Interviewer: The target is ketosteroid isomerase from Sphingomonadales: MGRQDVRGIAADYAALMAAGHMDQAALKYWHEDIATFEAVPGEHAETRGRAETAAKAEWWAANHEIHGFRSEGPFVNGDSFLIVMDLDVTPNGGARTHVREIVGYKVAGGKVVEERYYY

The starting nanobody, numbered sequentially along its chain: EVQLLESGGGLVQPGGSLRLSCAASGRTISGYTLAWFRQAPGKERELVSEINKDGITNYADSVKGRFTISRDNSKNTLYLQMNSLKPEDTAVYYCNAVQVLGMRTSNYWGQGTLVTVSS

Modelled complex:
Amino acid sequence: MGRQDVRGIAADYAALMAAGHMDQAALKYWHEDIATFEAVPGEHAETRGRAETAAKAEWWAANHEIHGFRSEGPFVNGDSFLIVMDLDVTPNGGARTHVREIVGYKVAGGKVVEERYYY
Amino acid sequence: EVQLLESGGGLVQPGGSLRLSCAASGRTISGYTLAWFRQAPGKERELVSEINKDGITNYADSVKGRFTISRDNSKNTLYLQMNSLKPEDTAVYYCNAVQVLGMRTSNYWGQGTLVTVSS
């Protein structure tokens, strides 16, 4: 098994995210069995596989308008990396608000196998 | 789960003042962005003012210098001080509370309070 380039993956993933190209990041890096975990219980709090994870992202995009995005990182350690995200968003019809989250990513086989949100 | 109840609306002459209150119940609103919107007859609802969880405010140009938004997290209440009122300020005023925590998006509205400015 070849050595995976977690620093290179993290840098590219973060760059695609910053450019607003999350569809491309997902296509390039999501493992077929990707799992995601939100910090609070509820609908979409846990997803498994590309289809459920894509449906979560689609729901979010349909219910929010993004006005601004900033990030810090990636911060790489071993087979994991973190990105700190700051978003200015409006939930449809309401006030504009600021969101700050940390997302942790685990990499295996050159692919992102886990995304875990902290907020 | 958050219920918002506006009060303080009424009939006032041009140049007068009113203070609107929005009492929240069900949950503390300290983590929410709070806002006042208004809707005049036959017009689209528009943002009047907003205040984020850190107390940073924003105002529509039409009310800047005349209206002051504030919040009292200990009383779970949002306020709007309206001075130098004009007939153009006549509208139903709505309280809005927004919080985005990952996939948990909260967007609550009150029932509104009528403000009429006429001579």
């Amino acid at each position: 098994m070849g050595r995976q380039d977690v620093r290179g993956i993290a840098a590219d993933y973060a760059a695609l995210m910053a450019a607003g190209h999350m569809d491309q990041a997902a296509l390039k890096y999501w493992h077929e069995d990707i799992a995601t975990f939100e910090a609070v219980p509820g609908e979409h709090a846990e997803t498994r596989g590309r289809a459920e994870t894509a449906a979560k992202a689609e729901w979010w995009a349909a219910n929010h308008e993004i006005h601004g995005f900033r990030s810090e990182g990636p911060f790489v350690n071993g087979d994991s990396f973190l990105i700190v995200m700051d978003l200015d968003v409006t939930p449809n019809g309401g006030a504009r608000t600021h969101v700050r989250e940390i997302v942790g990513y685990k990499v295996a086989g050159g692919k992102v196998v886990e995304e875990r949100y902290y907020y | 789960e958050v219920q918002l109840l506006e009060s303080g609306g009424g009939l006032v002459q041009p140049g007068g003042s009113l203070r609107l209150s929005c009492a929240a119940s069900g949950r503390t609103i300290s983590g929410y962005t709070l806002a006042w919107f208004r809707q005049a007859p036959g017009k689209e609802r528009e943002l009047v003012s907003e205040i984020n969880k850190d107390g940073i405010t924003n105002y529509a140009d039409s009310v800047k210098g005349r209206f002051t938004i504030s919040r009292d997290n200990s009383k779970n209440t949002l306020y709007l001080q309206m001075n130098s009122l004009k007939p153009e300020d006549t509208a139903v005023y709505y309280c809005n509370a927004v919080q985005v925590l990952g996939m948990r998006t909260s967007n609550y509205w009150g029932q509104g309070t009528l403000v009429t400015v006429s001579s």

Designer: Every structure and binding outcome here is a computational prediction, not an assay result.

Interviewer: Is N107->V, in the binder's CDR3, something I'd regret ordering?

Designer: Probably; predicted binding gets far worse. N107 hydrogen-bonds to the backbone of target N92, and the mutant has no reliable placement on the target. Valine's side chain cannot make that bond, which may be the cause.

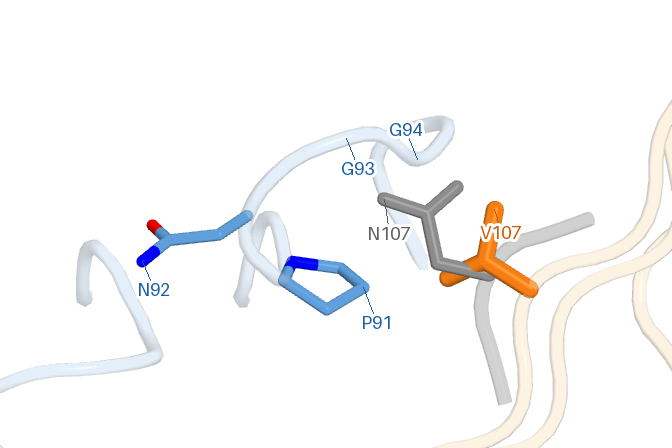
N107->V near target P91, N92, G93 and G94, with the old side chain gray, the new one orange and target residues blue. Throughout, dashed lines are the polar contacts of just the one model drawn; the text goes by what most predictions agree on, which may be fewer bonds.

Interviewer: Any binding penalty from G102->N, also in CDR3?

Designer: Yes, a large predicted penalty. The glycine's backbone hydrogen-bonds to target W60 and E101, while the asparagine mutant finds no convincing pose. The loop may need glycine's small size or unusual backbone freedom here.

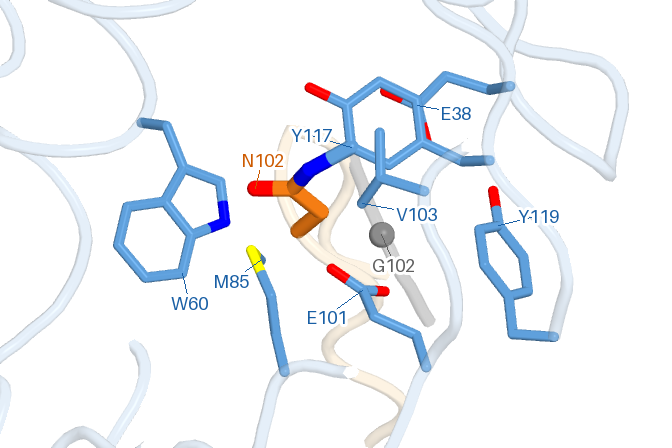
G102->N near target E38, W60, E101 and Y117.

Interviewer: I'm tempted to drop the CDR3 edit V100->I from the panel. Would I miss a better binder?

Designer: Yes, keep it; it is predicted to bind better and becomes the current lead. Valine rests against target H64, P91, T97 and V99. Isoleucine trades P91 for V89, so its extra carbon probably reaches further into this largely hydrophobic patch.

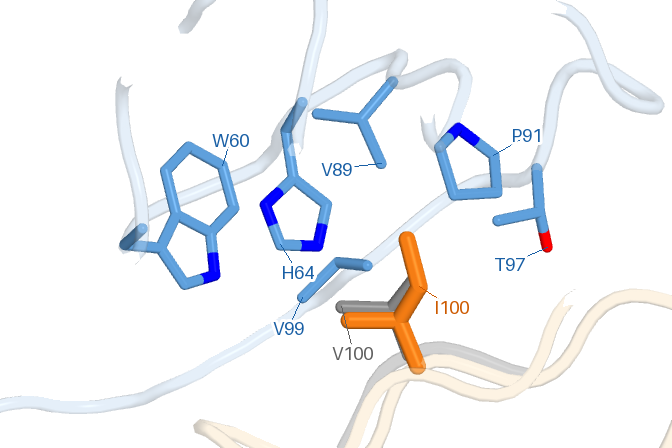
V100->I among target H64, V89, P91, T97 and V99.

Interviewer: Assess whether adding T105->D to that lead's CDR3 damages binding.

Designer: It does; modelled binding suffers badly. Threonine hydrogen-bonds to target H64 and lies against both H64 and P91. Aspartate keeps the H64 interactions but loses P91, and a charge may sit poorly beside that nonpolar ring. Gains elsewhere don't compensate: binder I100 touches P91, and binder N107 and W109 bond to the target's G93 backbone.

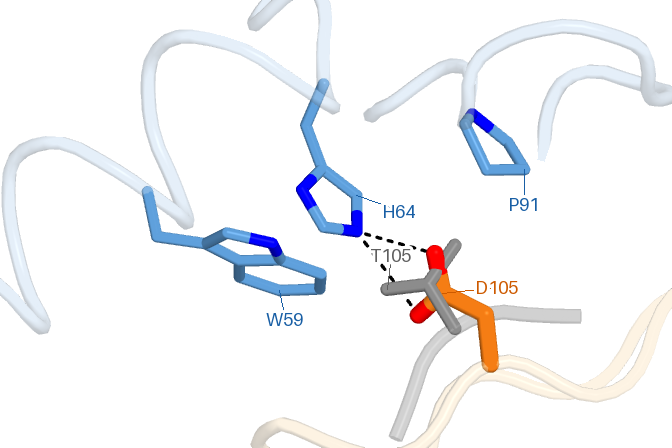
T105->D beside target W59, H64 and P91.

Interviewer: Would I regret ordering G102->L?

Designer: Probably; binding is expected to fall sharply. In the current lead, the glycine's backbone bonds to target W60, but with leucine no dependable complex emerges. Polar and greasy replacements both fare badly, which points to space or backbone shape.

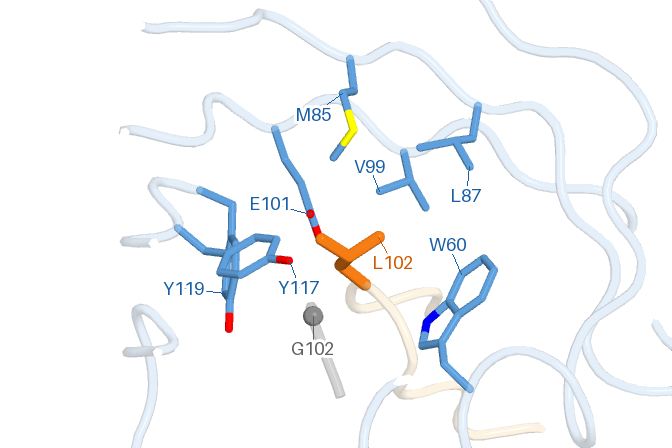
G102->L laid onto the earlier design's pose, near target W60, M85, L87 and E101.

Interviewer: Does N107->T carry a binding penalty?

Designer: Yes, a heavy one in the prediction. N107 leans on target P91 in this lead, and the threonine mutant cannot be placed with confidence. Threonine can hydrogen-bond, so polarity alone seems insufficient; asparagine's reach and shape may matter.

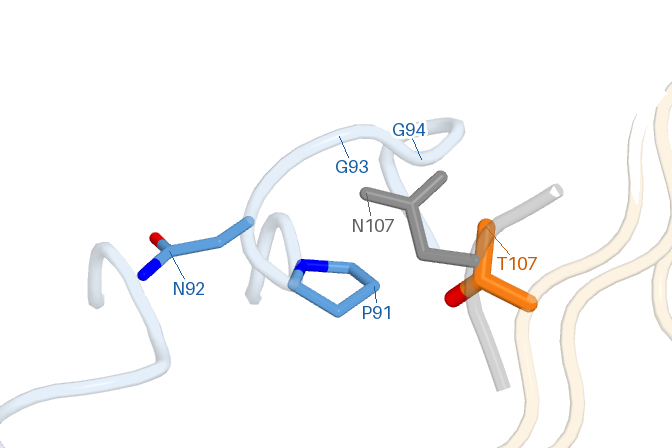
N107->T beside target P91, N92, G93 and G94.

Interviewer: If I drop R104->M, in CDR3, do I miss a better binder?

Designer: Yes; predicted binding improves, and this mutant, which retains V100->I, is now the current lead. Arginine touches target V40 and bonds to the P41 backbone, whereas methionine settles against target E38, G42 and A45. Binder I100 regains target P91. Binder M103 gives up packing with target E38, H44 and W59, but gains A57 and a backbone hydrogen bond to E38. A flexible, uncharged side chain may let the whole loop seat better.

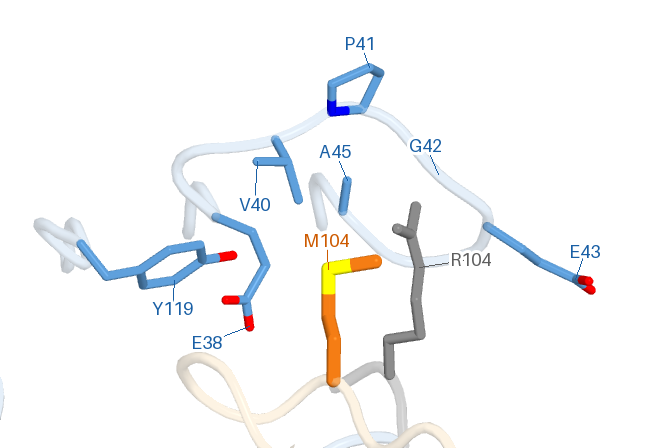
R104->M near target E38, V40, P41, G42 and A45.

Interviewer: Assess whether T105->V harms binding.

Designer: It does; computed binding drops steeply. Threonine bonds to target H64 and touches P91, while the valine mutant lacks a credible pose. Valine has nearly the same shape without the hydroxyl, so that group probably matters. Aspartate keeps the bond and still fares poorly, suggesting that both bonding and fit count.

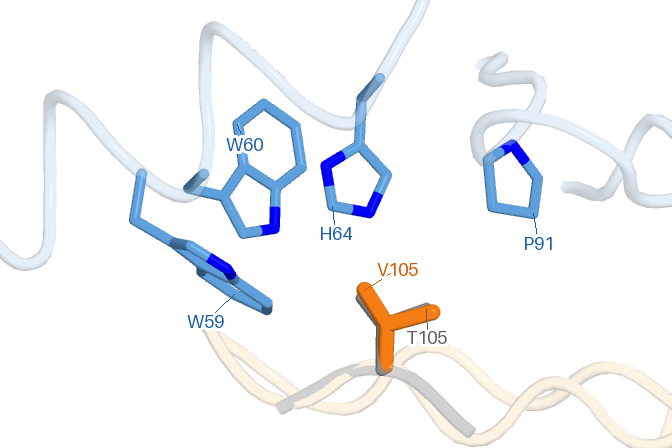
T105->V beside target W59, W60, H64 and P91.

Interviewer: Is V98->F, in CDR3, an order I'd regret?

Designer: Probably; it is predicted to bind far worse. Valine nestles against target P91, G94, A95 and T97, and phenylalanine leaves the binding mode unresolved. The ring is likely too bulky to lie so close to the target's loop.

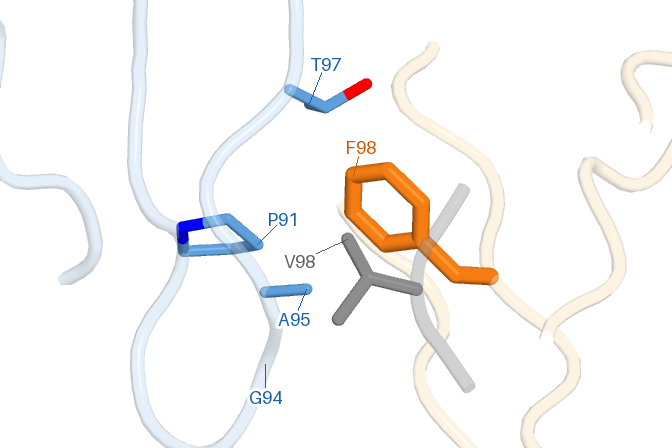
V98->F against target P91, G94, A95 and T97.

Interviewer: Any binding cost to I100->L?

Designer: Yes, the model shows a penalty. Isoleucine now contacts target V89, P91, T97 and V99. Leucine keeps V89 and V99 and picks up W60, but loses P91 and T97. Binder M104 gains target V40, while framework F37 loses target A95. These side chains are isomers, so isoleucine's branch near the backbone, shared with valine, probably fits better.

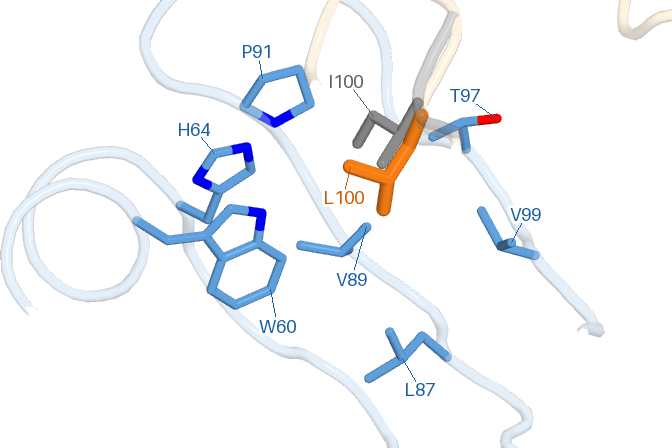
I100->L among target W60, V89, P91, T97 and V99.

Interviewer: I'm inclined to leave out the CDR3 edit M103->G. Would I be passing up a better binder?

Designer: No, drop it; predicted binding declines greatly. Methionine lies against target K56, A57, W60 and Y117. Glycine preserves the backbone hydrogen bond to target E38 but loses all that packing, so the side chain appears to be an important anchor.

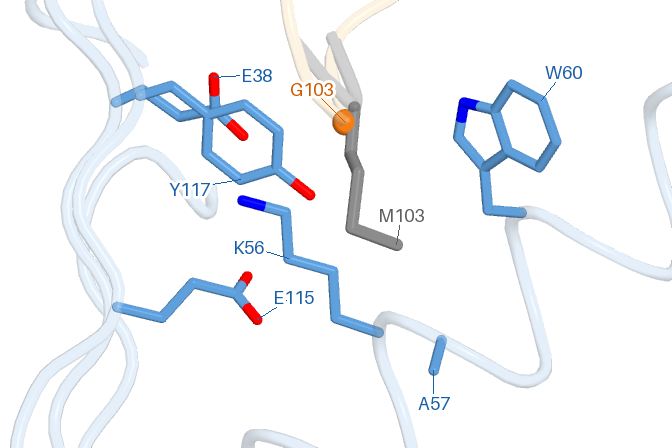
M103->G near target E38, K56, A57, W60 and Y117.

Interviewer: Assess whether V98->I damages binding.

Designer: It does, severely, in the prediction. Valine's fit against target P91, G94, A95 and T97 gives way to an uncertain pose. The added carbon that helps at binder position 100 seems to find no room here.

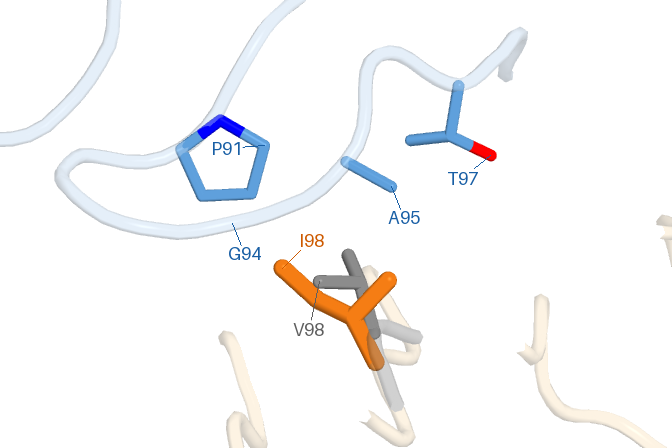
V98->I against target P91, G94, A95 and T97.

Interviewer: Would I be sorry to order N96->F, at the base of CDR3?

Designer: Probably; expected binding is much worse. Asparagine hydrogen-bonds to the backbone of target A95, and the mutant has no trustworthy docked position. Phenylalanine adds bulk and removes the polar group, and either could be responsible.

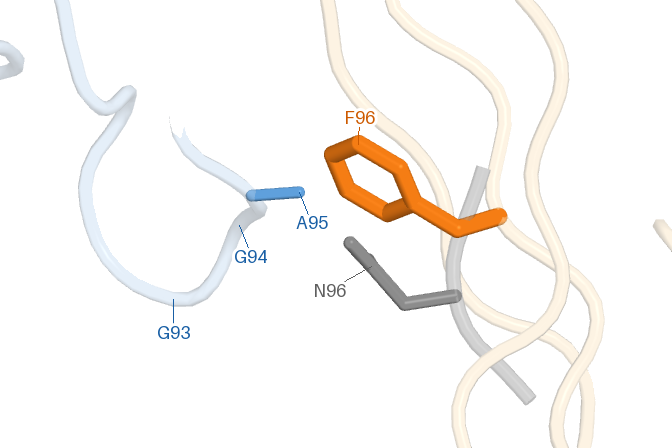
N96->F beside target G93, G94 and A95.

Interviewer: Is there a binding penalty for L101->Y in CDR3?

Designer: Yes, a predicted penalty. Leucine and tyrosine both rest against target Y119, so the contacts don't explain the decline.

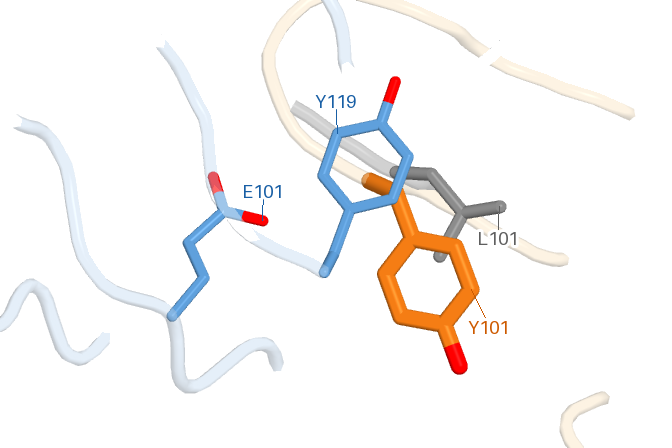
L101->Y beside target E101 and Y119.

Interviewer: Suppose I cut N107->S from the panel. Do I lose a better binder?

Designer: No; modelled binding falls a long way. In the current lead, asparagine bonds to the backbone of target N92, while serine bonds to that of G93. Binder T33, in CDR1, gains packing with target T97, but binder F37 loses target G94 and binder I100 loses target V89. The shorter side chain may shift how the nanobody sits.

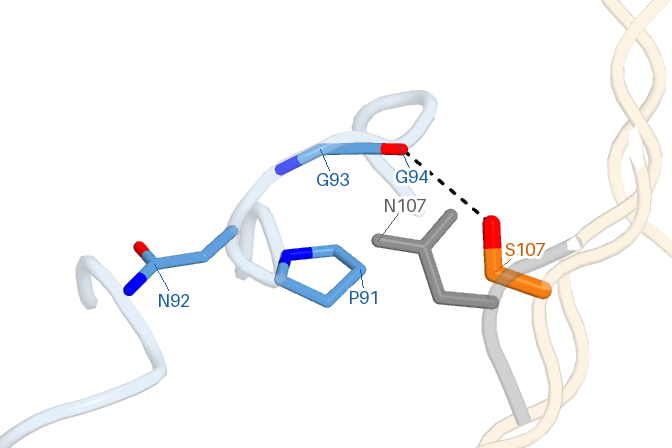
N107->S near target P91, N92, G93 and G94.

Interviewer: Assess whether N96->H hurts binding.

Designer: It does; predicted binding suffers, though less than with phenylalanine. Histidine keeps the bond to the target's A95 backbone and adds contact with G94 and A95. However, binder F37 loses target A95, and binder V98 loses target G94 and T97. The ring seems to gain its contacts at its neighbours' expense.

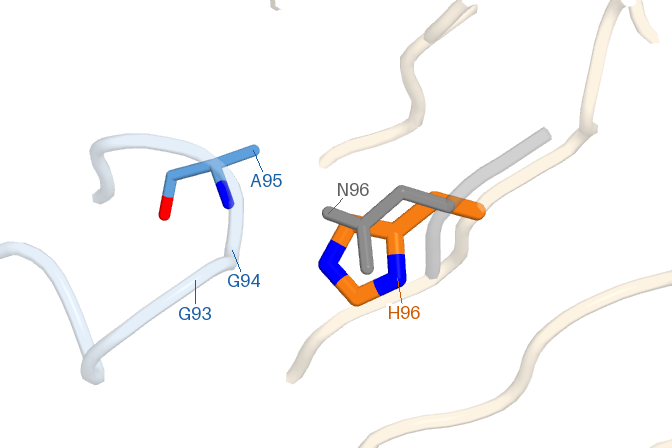
N96->H beside target G93, G94 and A95.

Interviewer: Is N96->K something I'd regret ordering?

Designer: Probably; computed binding is far worse. Asparagine's bond to the target's A95 backbone is replaced by no well-defined interface. Lysine can donate hydrogen bonds, but it is long and charged, and this site appears to prefer something compact and neutral.

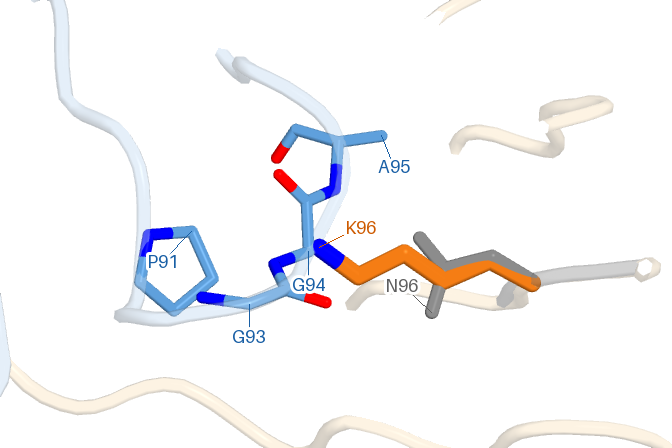
N96->K laid onto the earlier design's pose, near target P91, G93, G94 and A95.

Interviewer: Any binding penalty from G102->D?

Designer: Yes, a large one is predicted. The glycine's backbone bonds to target E101 in this lead, and the aspartate mutant has no secure placement. Repulsion from E101 may contribute, but neutral asparagine and leucine also fare badly, so needing glycine itself is the simpler inference.

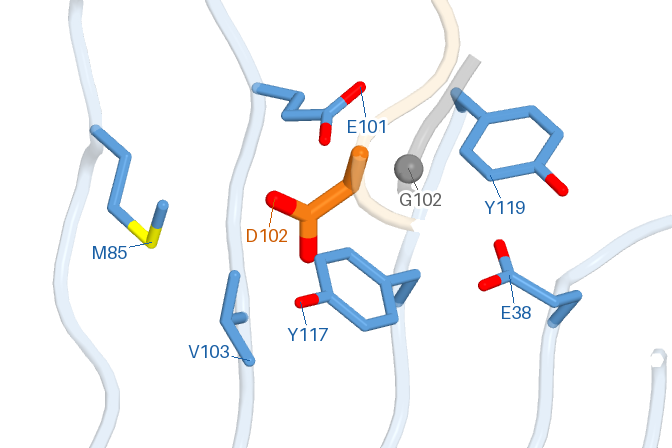
G102->D laid onto the earlier design's pose, near target E38, E101, Y117 and Y119.

Interviewer: Which design comes out best overall?

Designer: V100->I + R104->M. It is predicted to bind far better than the starting nanobody, with moderate confidence in the modelled interface.

Its sequence is: EVQLLESGGGLVQPGGSLRLSCAASGRTISGYTLAWFRQAPGKERELVSEINKDGITNYADSVKGRFTISRDNSKNTLYLQMNSLKPEDTAVYYCNAVQILGMMTSNYWGQGTLVTVSS

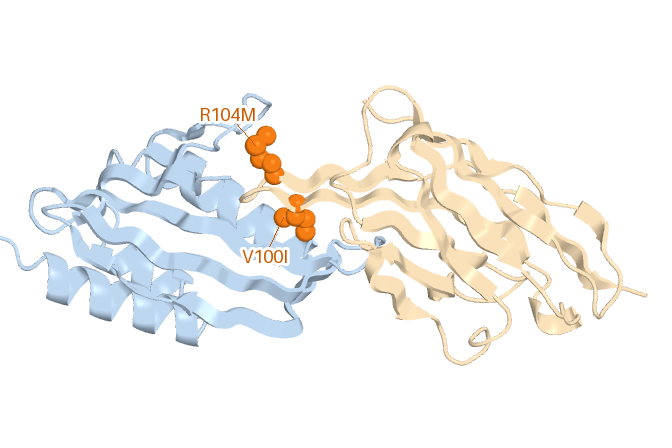
The whole final complex, with the target pale blue, the binder pale orange and the side chains changed by V100->I + R104->M as orange spheres.

Interviewer: What does this target want from a binder?

Designer: The predictions favor a closely fitted CDR3 with a hydrophobic middle. That means isoleucine at binder position 100 against target V89, P91, T97 and V99, methionine at 103 against target K56, A57, W60 and Y117, and methionine over arginine at 104. Binder position 98 suits a small valine, 101 prefers leucine to tyrosine, and 102 needs glycine.

Around these, the predictions favor compact, neutral hydrogen-bonding side chains: binder N96 and N107 for the backbone of target A95 and N92, and binder T105 for target H64. Binder T33, F37 and W109 add contacts along the target's G93 to T97 stretch, though they are untested by edits.

Avoid extra bulk at binder positions 96 and 98, any side chain at 102, stripping the side chain from 103, and valine or aspartate at 105. At 107, even threonine and serine are poor substitutes. In these models, a new contact is no guarantee of improvement, especially when neighbouring residues lose theirs.